The target is the cytochrome c-type biogenesis protein H Ig-like domain-containing protein from Aquificales, or possibly one domain of it: MKKLFMALFVLVIGCQSLPPEAYFIDKNQIEGEINIDSSIKDKCSGTLFIIVRKGITPQPLAVKNVTNPKFPYKFSVSPAEVLSEERFKEFEGELILSARISKSGAVVPSEGDCESEAILVKSGDRNIKLTINRVIKQ

The starting design is a minibinder of 90 residues: HELTPKEIANIFKENLAEAKDSVENMKYFSGADEIKGFAIQFTKEGKKQIEEVKNHPDFSEEEYLQFEKDLEQVLKDLKEFVDKALKKMQ

Modelled complex:
Amino acid sequence: MKKLFMALFVLVIGCQSLPPEAYFIDKNQIEGEINIDSSIKDKCSGTLFIIVRKGITPQPLAVKNVTNPKFPYKFSVSPAEVLSEERFKEFEGELILSARISKSGAVVPSEGDCESEAILVKSGDRNIKLTINRVIKQ
Amino acid sequence: HELTPKEIANIFKENLAEAKDSVENMKYFSGADEIKGFAIQFTKEGKKQIEEVKNHPDFSEEEYLQFEKDLEQVLKDLKEFVDKALKKMQ
Repeated sequence: MKKLFMALFVLVIGCQSLPPEAYFIDKNQIEGEINIDSSIKDKCSGTLFIIVRKGITPQPLAVKNVTNPKFPYKFSVSPAEVLSEERFKEFEGELILSARISKSGAVVPSEGDCESEAILVKSGDRNIKLTINRVIKQ
Repeated sequence: HELTPKEIANIFKENLAEAKDSVENMKYFSGADEIKGFAIQFTKEGKKQIEEVKNHPDFSEEEYLQFEKDLEQVLKDLKEFVDKALKKMQ
């Protein structure tokens, strides 16, 4: 019974589906690579913010920060990074992705920070390419 | 509860107002590209809703025409907002 119970315990873990939240997180994770355009690379240093928005909502859905990024930066962002719990399920389907390098490390943008274009991606995409290509002016 | 055309239009109006507040108070938008990206997606969703309301079996032609007019005004206000915001940011 004890030995059978341990074997059953292992089978239960291995055969059970992921909890609904873990399945949703895994299914909707986005991955890719962020790089800096060579024309501005020497002007861009600091904290990398990876920003996800959804639809017409101006508040970011998810934000991930990287304090010492190396470029090209391989990234992942998932429903686990959603800022407000009530918006967790919005991290699916079409998403808007952008990135910013902040000299000060502040979430609030400032002159001299570097930014990417905002691009449309689909949740679950694993080969996204995003380029930081503009320096924010006053 | 399924949203009415009027309720959908109000959601667009409220989100545009929040975007304007965010730019004025430097809350969510880092620069020109984020404003442009927001505007592109907002317009795409607005046009999608116009088509969905047009084709919805439970909404009258009168509801659709009023909705289309309301949402076209919101998209016009969006363009004015974007033009002003981009000029301020360069």

The site spans strands and neighbouring loops of the target. The strands present hydrophobic Ile96, Ile119 and Leu120, along with charged Arg53, Glu94, Glu115 and Arg134. One loop runs from Gly55 to Pro60, and another carries Pro109.

The starting binder meets this surface with two helices and the loop between them. Its first helix lies against the target's Ile56 and Pro58, its loop reaches Arg53, Pro58 to Pro60 and Pro109, and its second helix touches both Ile56 and the strands. All structures here come from models, and the effects on binding are predicted from those interfaces rather than measured. Each mutant is compared with the parent sequence, meaning the best design up to that point.

## Position 34

Swapping the binder's glutamate 34 to tyrosine is expected to give a weaker binder. In the parent, Glu34 forms a salt bridge with the target's Arg53 and a hydrogen bond to its Ser98. A bulky, neutral ring cannot supply that charge pairing, which may explain the loss, but the mutant cannot be placed reliably on the target.

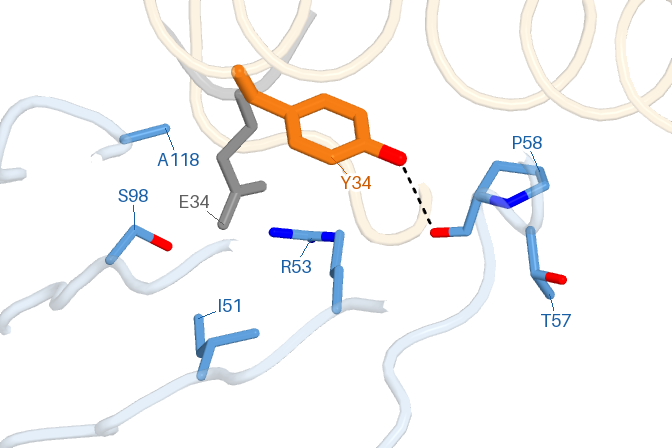
Glutamate 34 to tyrosine, with the old side chain in gray, the new one in orange, and target residues including Arg53 and Ser98 in blue. In every panel, a dashed line is a polar contact in that particular model; a bond that most other predictions lack is treated as absent in the text.

## Positions 34 and 42

With glutamate 34 to tyrosine and phenylalanine 42 to leucine together, the mutant is expected to be a far weaker binder. Its bound position is again uncertain. Phe42 in the parent's second helix rests on the target's Ile56, and the larger loss than with Tyr34 alone suggests that leucine replaces this ring poorly.

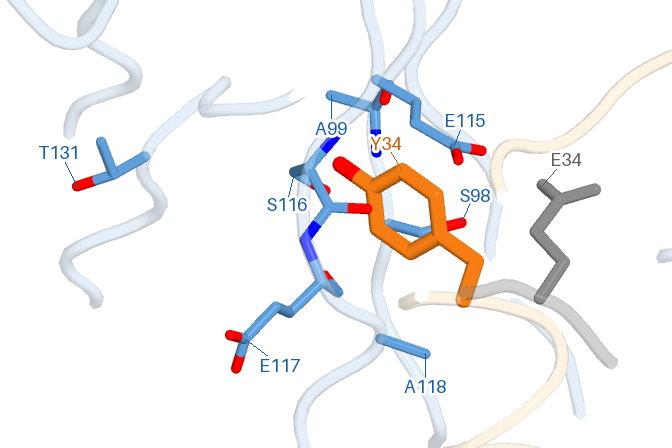
Glutamate 34 to tyrosine, overlaid on the parent's pose near target residues Ser98, Glu115 and Ala118.

## Positions 19 and 41

Alanine 19 to phenylalanine, combined with glutamine 41 to methionine, is expected to make a stronger binder. In the first helix, Phe19 touches the target's Pro58, as alanine does. In the second, Met41 keeps the contact with the target's Ile96 and extends to its Gly55 and Leu120. Elsewhere, the binder's Met26 and Phe38 gain contacts with target Pro109 and Thr57, respectively.

Both swaps plausibly bury more nonpolar surface, although neither can be credited alone. This mutant becomes the parent sequence.

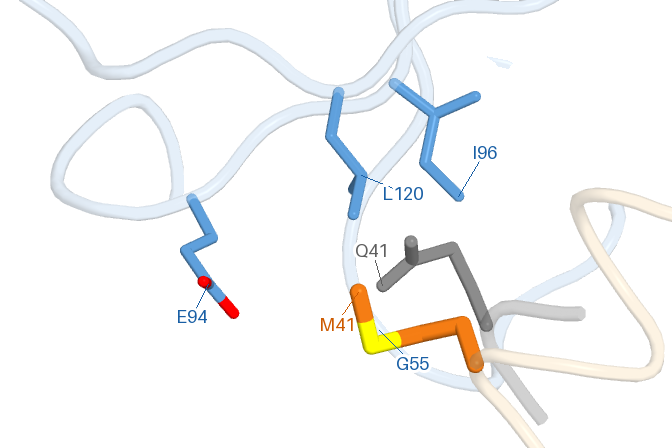
Glutamine 41 to methionine, with target residues Gly55, Glu94, Ile96 and Leu120.

## Positions 11 and 38

A mutant carrying isoleucine 11 to valine and phenylalanine 38 to valine is expected to be a weaker binder. Position 11 only grazes the target's Ile56 in either form. Phe38, however, lies across the target's Ile56, Thr57 and Pro58, whereas Val38 scarcely reaches its Arg53. The binder's loop also rearranges, with Tyr28 and Phe29 leaving target Pro58. The missing ring is the likelier cause, though this pair does not isolate it.

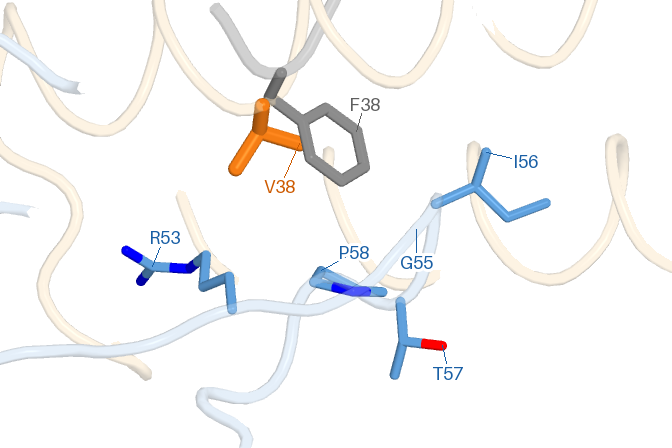
Phenylalanine 38 to valine, with target residues Arg53 and Gly55 to Pro58.

## Position 18

A weaker binder is expected from glutamate 18 to tyrosine. Glu18, in the first helix, touches the target's Pro58 and Gln59 and hydrogen bonds to the latter. Tyr18 retains only the proline contact, and the binder's Tyr28 loses its own contact with that proline. The new ring may give up a polar interaction while crowding an already occupied surface.

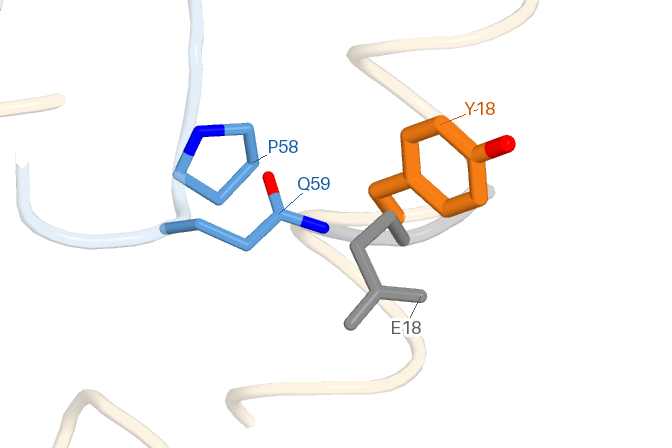
Glutamate 18 to tyrosine, beside target residues Pro58 and Gln59.

## Position 37

Changing glycine 37 to leucine is expected to produce a far stronger binder. Glycine has no side chain and makes no lasting contact, while Leu37 reaches from the second helix to the target's Ile96, Ala118, Ile119 and Leu120. It probably fills a vacant space over this hydrophobic patch, and leucine also generally favors a helix more than glycine does. The gain comes despite the loss of the hydrogen bond from binder Glu18 to target Gln59. Leu37 joins Phe19 and Met41 in the parent sequence.

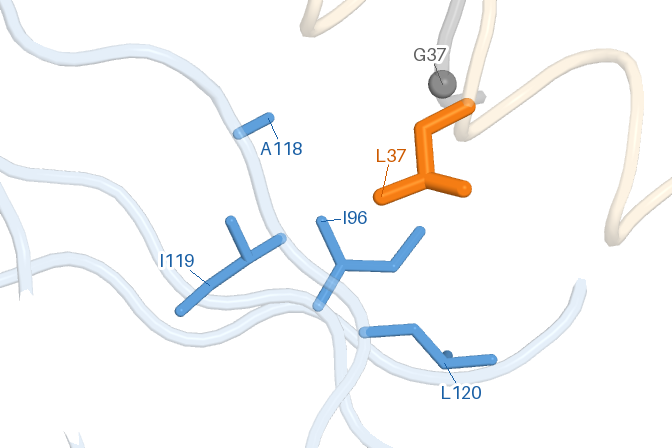
Glycine 37 to leucine, with target residues Ile96, Ala118, Ile119 and Leu120.

## Position 31

The glycine 31 to serine mutant is expected to be a stronger binder. This loop position skims the target's Glu115 before the swap, and its Glu115 and Arg134 afterward. Meanwhile, binder Ser30 loses contact with target Ile136, and binder Glu34 loses its hydrogen bond to target Ser98. The contacts do not explain the gain, although serine might make the loop less flexible. Ser31 is carried forward in the parent sequence.

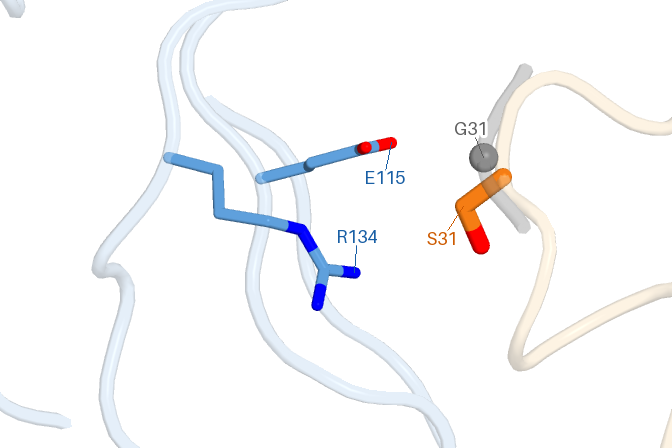
Glycine 31 to serine, near target residues Glu115 and Arg134.

## Positions 26 and 42

Methionine 26 to glutamine and phenylalanine 42 to asparagine are together expected to yield a much weaker binder. Met26 rests on the target's Pro109, which Gln26 only brushes. Asn42 still touches target Ile56 and adds a hydrogen bond to the backbone of target Gly55, but the binder's Phe12 and Asn15 stop packing against Ile56, and its Met41 leaves target Ile96. New hydrogen bonding apparently fails to repay the lost nonpolar contact, though each swap's share is unknown.

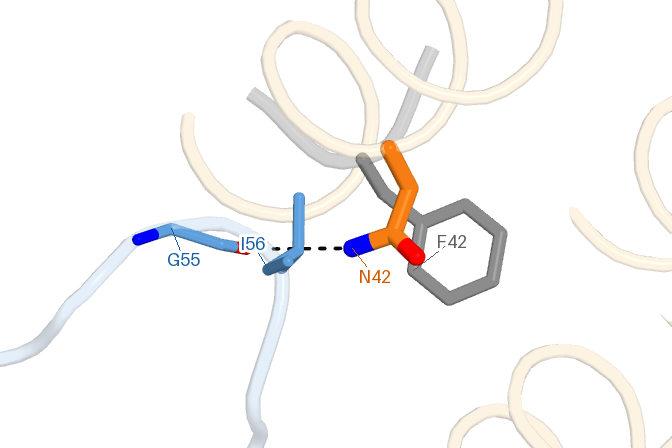
Phenylalanine 42 to asparagine, with target residues Gly55 and Ile56.

## Aspartate at position 38

After a swap of phenylalanine 38 to aspartate, the design is expected to be a far weaker binder. Asp38 forms a salt bridge with the target's Arg53 and touches its Gly55, but gives up the ring's contacts with Ile56, Thr57 and Pro58. The binder's Phe12 and Asn15 also lose their packing on this target loop. Even a complementary charge seems a poor exchange for a broad hydrophobic surface here.

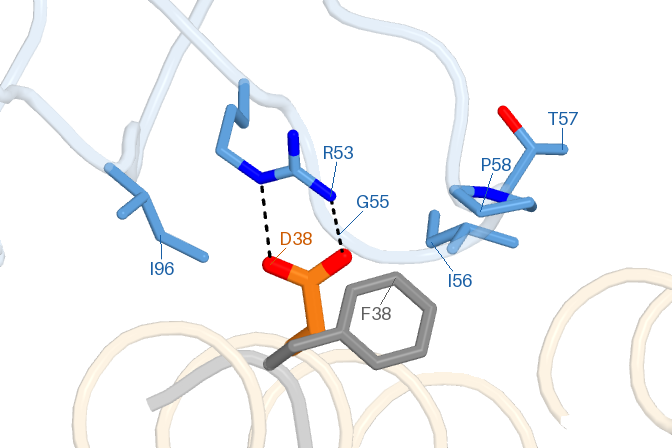
Phenylalanine 38 to aspartate, with target residues including Arg53, Gly55, Ile56 and Pro58.

## Valine at position 38

Phenylalanine 38 to valine, made alone, is expected to give a much weaker binder. Val38 touches the target's Ile96 instead of the stretch from Ile56 to Pro58, and the binder's Asn15 and Met41 lose target Pro58 and Leu120, respectively. Since both valine and aspartate fare badly, the position probably needs the reach and flat shape of the ring as well as its hydrophobicity.

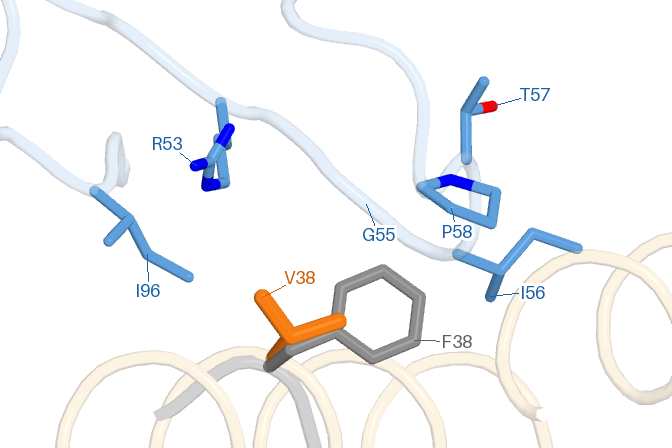
Phenylalanine 38 to valine, with target residues including Ile56, Thr57, Pro58 and Ile96.

## Valine at position 11

With only isoleucine 11 to valine, the mutant is expected to be about as strong a binder as the parent sequence, which is retained. Both side chains sit at the margin of the target's Ile56, so there is little contact to lose. This supports attributing the earlier loss at positions 11 and 38 to Val38.

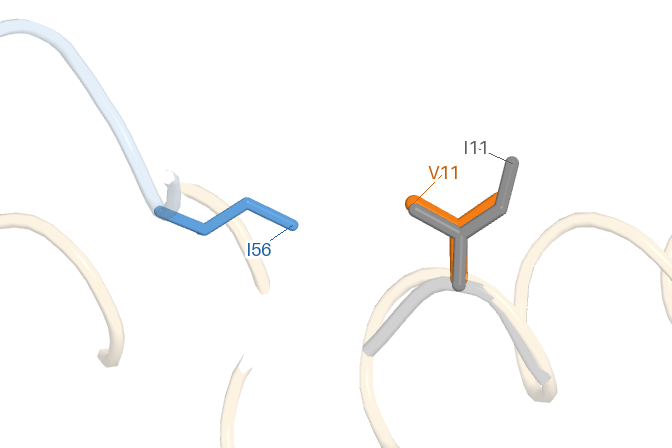
Isoleucine 11 to valine, near target residue Ile56.

## Positions 15 and 42

Pairing asparagine 15 to isoleucine with phenylalanine 42 to asparagine is expected to make a far weaker binder. In the parent, both residues touch the target's Ile56, and Asn15 also meets its Pro58. The mutant yields no dependable bound arrangement, so its contacts cannot be interpreted. Asn42 is shared with an earlier large loss, which casts suspicion on it, but the effect of Ile15 remains unresolved.

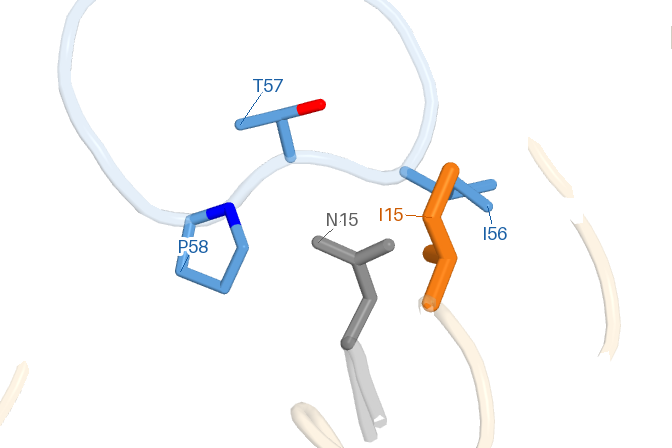
Asparagine 15 to isoleucine, overlaid on the parent's pose beside target residues Ile56, Thr57 and Pro58.

## Positions 34 and 38

When glutamate 34 to valine accompanies phenylalanine 38 to valine, a much weaker binder is expected. The swaps remove both the charge that pairs with the target's Arg53 and the ring that covers its Ile56 to Pro58. How the mutant would sit on the target is unclear. Because Val38 alone brings a large predicted loss, the result says little about Val34.

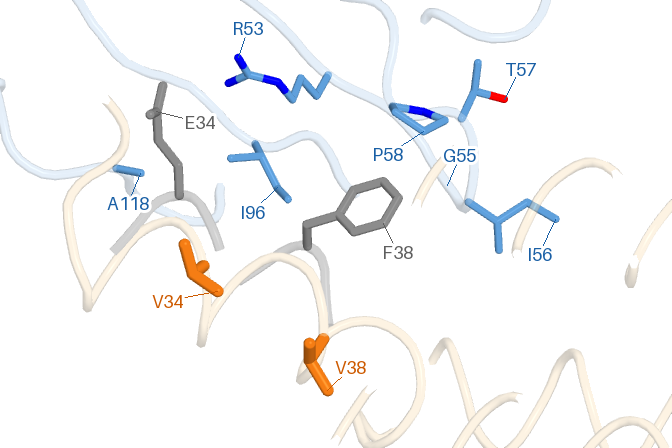
Glutamate 34 to valine and phenylalanine 38 to valine, overlaid on the parent's pose near target residues Arg53, Ile56, Pro58 and Ala118.

## Position 30

Serine 30 to methionine is expected to leave the design a weaker binder. Ser30 touches the target's Pro109 and hydrogen bonds to its Glu115, whereas Met30 lies against its Arg53. Nearby contacts shift too: binder Met26 leaves target Pro109, and binder Phe29 moves there from target Pro58. A small hydroxyl-bearing residue may suit this loop better than a long side chain unable to donate a hydrogen bond.

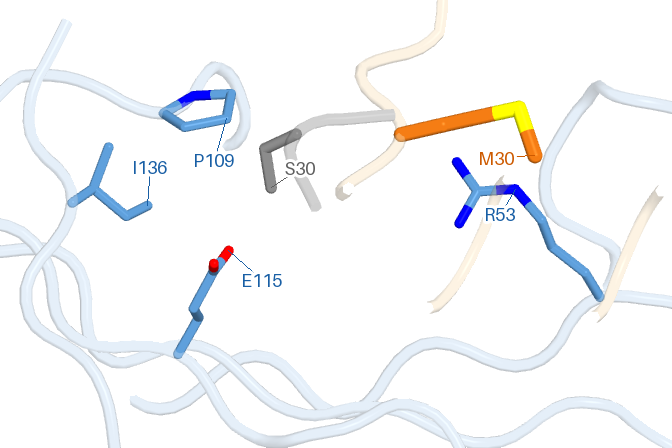
Serine 30 to methionine, with target residues Arg53, Pro109, Glu115 and Ile136.

## Alanine at position 11

The isoleucine 11 to alanine mutant is expected to be a comparable binder, and the swap is not kept. Ala11, like isoleucine and valine, makes only marginal contact with the target's Ile56. Side-chain size appears to matter little across this range.

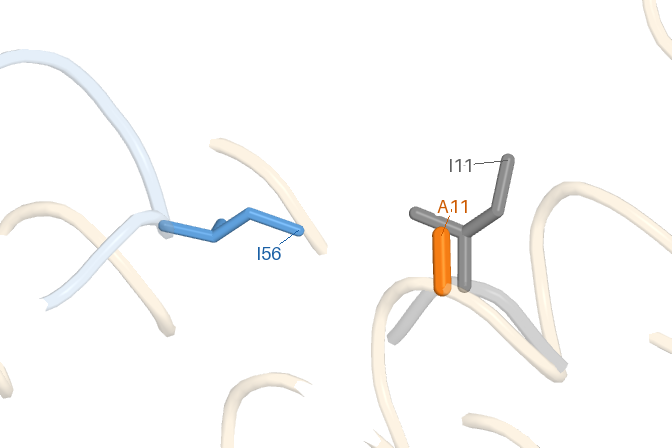
Isoleucine 11 to alanine, near target residue Ile56.

## Position 28

From tyrosine 28 to valine, a weaker binder is expected. Both residues hydrogen bond through the backbone to the target's Arg53. Tyrosine, however, spreads across the target's Pro58, Gln59 and Pro60, while valine reaches only Pro60. Aromatic rings often pack well against proline, and the reduced coverage probably accounts for the difference.

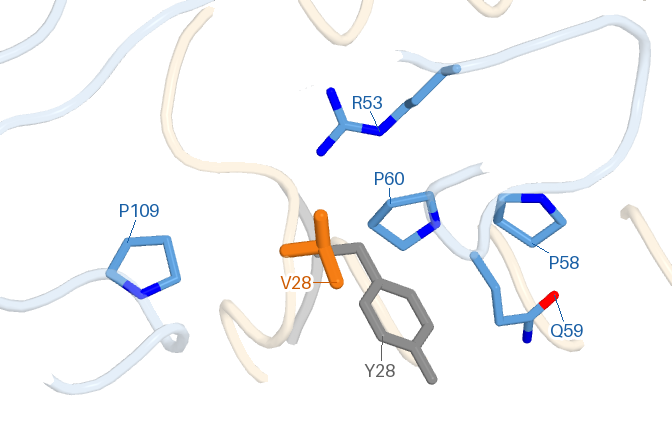
Tyrosine 28 to valine, with target residues including Arg53, Pro58, Gln59 and Pro60.

## Position 42

Swapping phenylalanine 42 to isoleucine is expected to give a far weaker binder. Both residues contact the target's Ile56, although binder Phe19 loses target Pro58 and binder Met41 loses target Glu94. These modest changes do not fully explain so large an effect. Together with the mutants containing Leu42 and Asn42, the result suggests that the size and shape of the ring help seat the helices around Ile56.

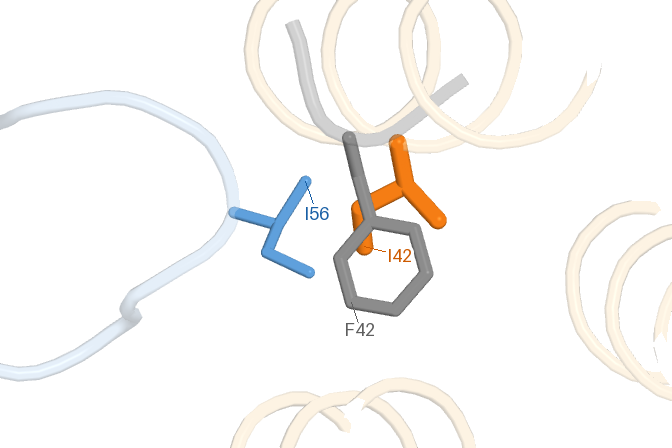
Phenylalanine 42 to isoleucine, beside target residue Ile56.

## The resulting design and the target's preferences

The best design overall carries alanine 19 to phenylalanine, glycine 31 to serine, glycine 37 to leucine and glutamine 41 to methionine. It is expected to be a far stronger binder than the starting design, and its interface is modelled with confidence.

Its sequence is: HELTPKEIANIFKENLAEFKDSVENMKYFSSADEIKLFAIMFTKEGKKQIEEVKNHPDFSEEEYLQFEKDLEQVLKDLKEFVDKALKKMQ

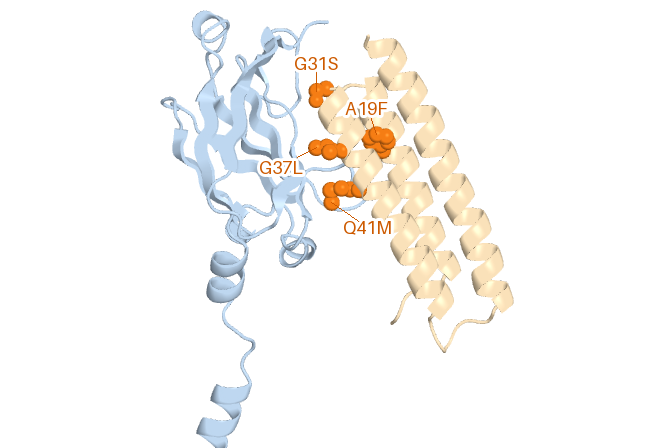
The final complex, with the target in pale blue, the binder in pale orange, and side chains that differ from the start as orange spheres.

The predictions favor a binder that covers two nonpolar surfaces. Against the target's loop from Ile56 to Pro60, they favor aromatic side chains: phenylalanine at binder positions 38 and 42, and tyrosine at 28. Over the target's Ile96, Ala118, Ile119 and Leu120, they strongly favor leucine over glycine at binder position 37. The binder's Phe19 and Met41 add hydrophobic bulk at the two surfaces and are supported as a pair.

Around this core, the predictions favor the binder's Glu34 opposite target Arg53, serines at binder positions 30 and 31, and glutamate over tyrosine at 18, while position 11 tolerates smaller nonpolar residues. They weigh against a bulky replacement at 18, 30 or 34. Above all, they weigh against trading the rings at 38 and 42 for smaller aliphatic or polar side chains, even when the replacement offers a new salt bridge or hydrogen bond.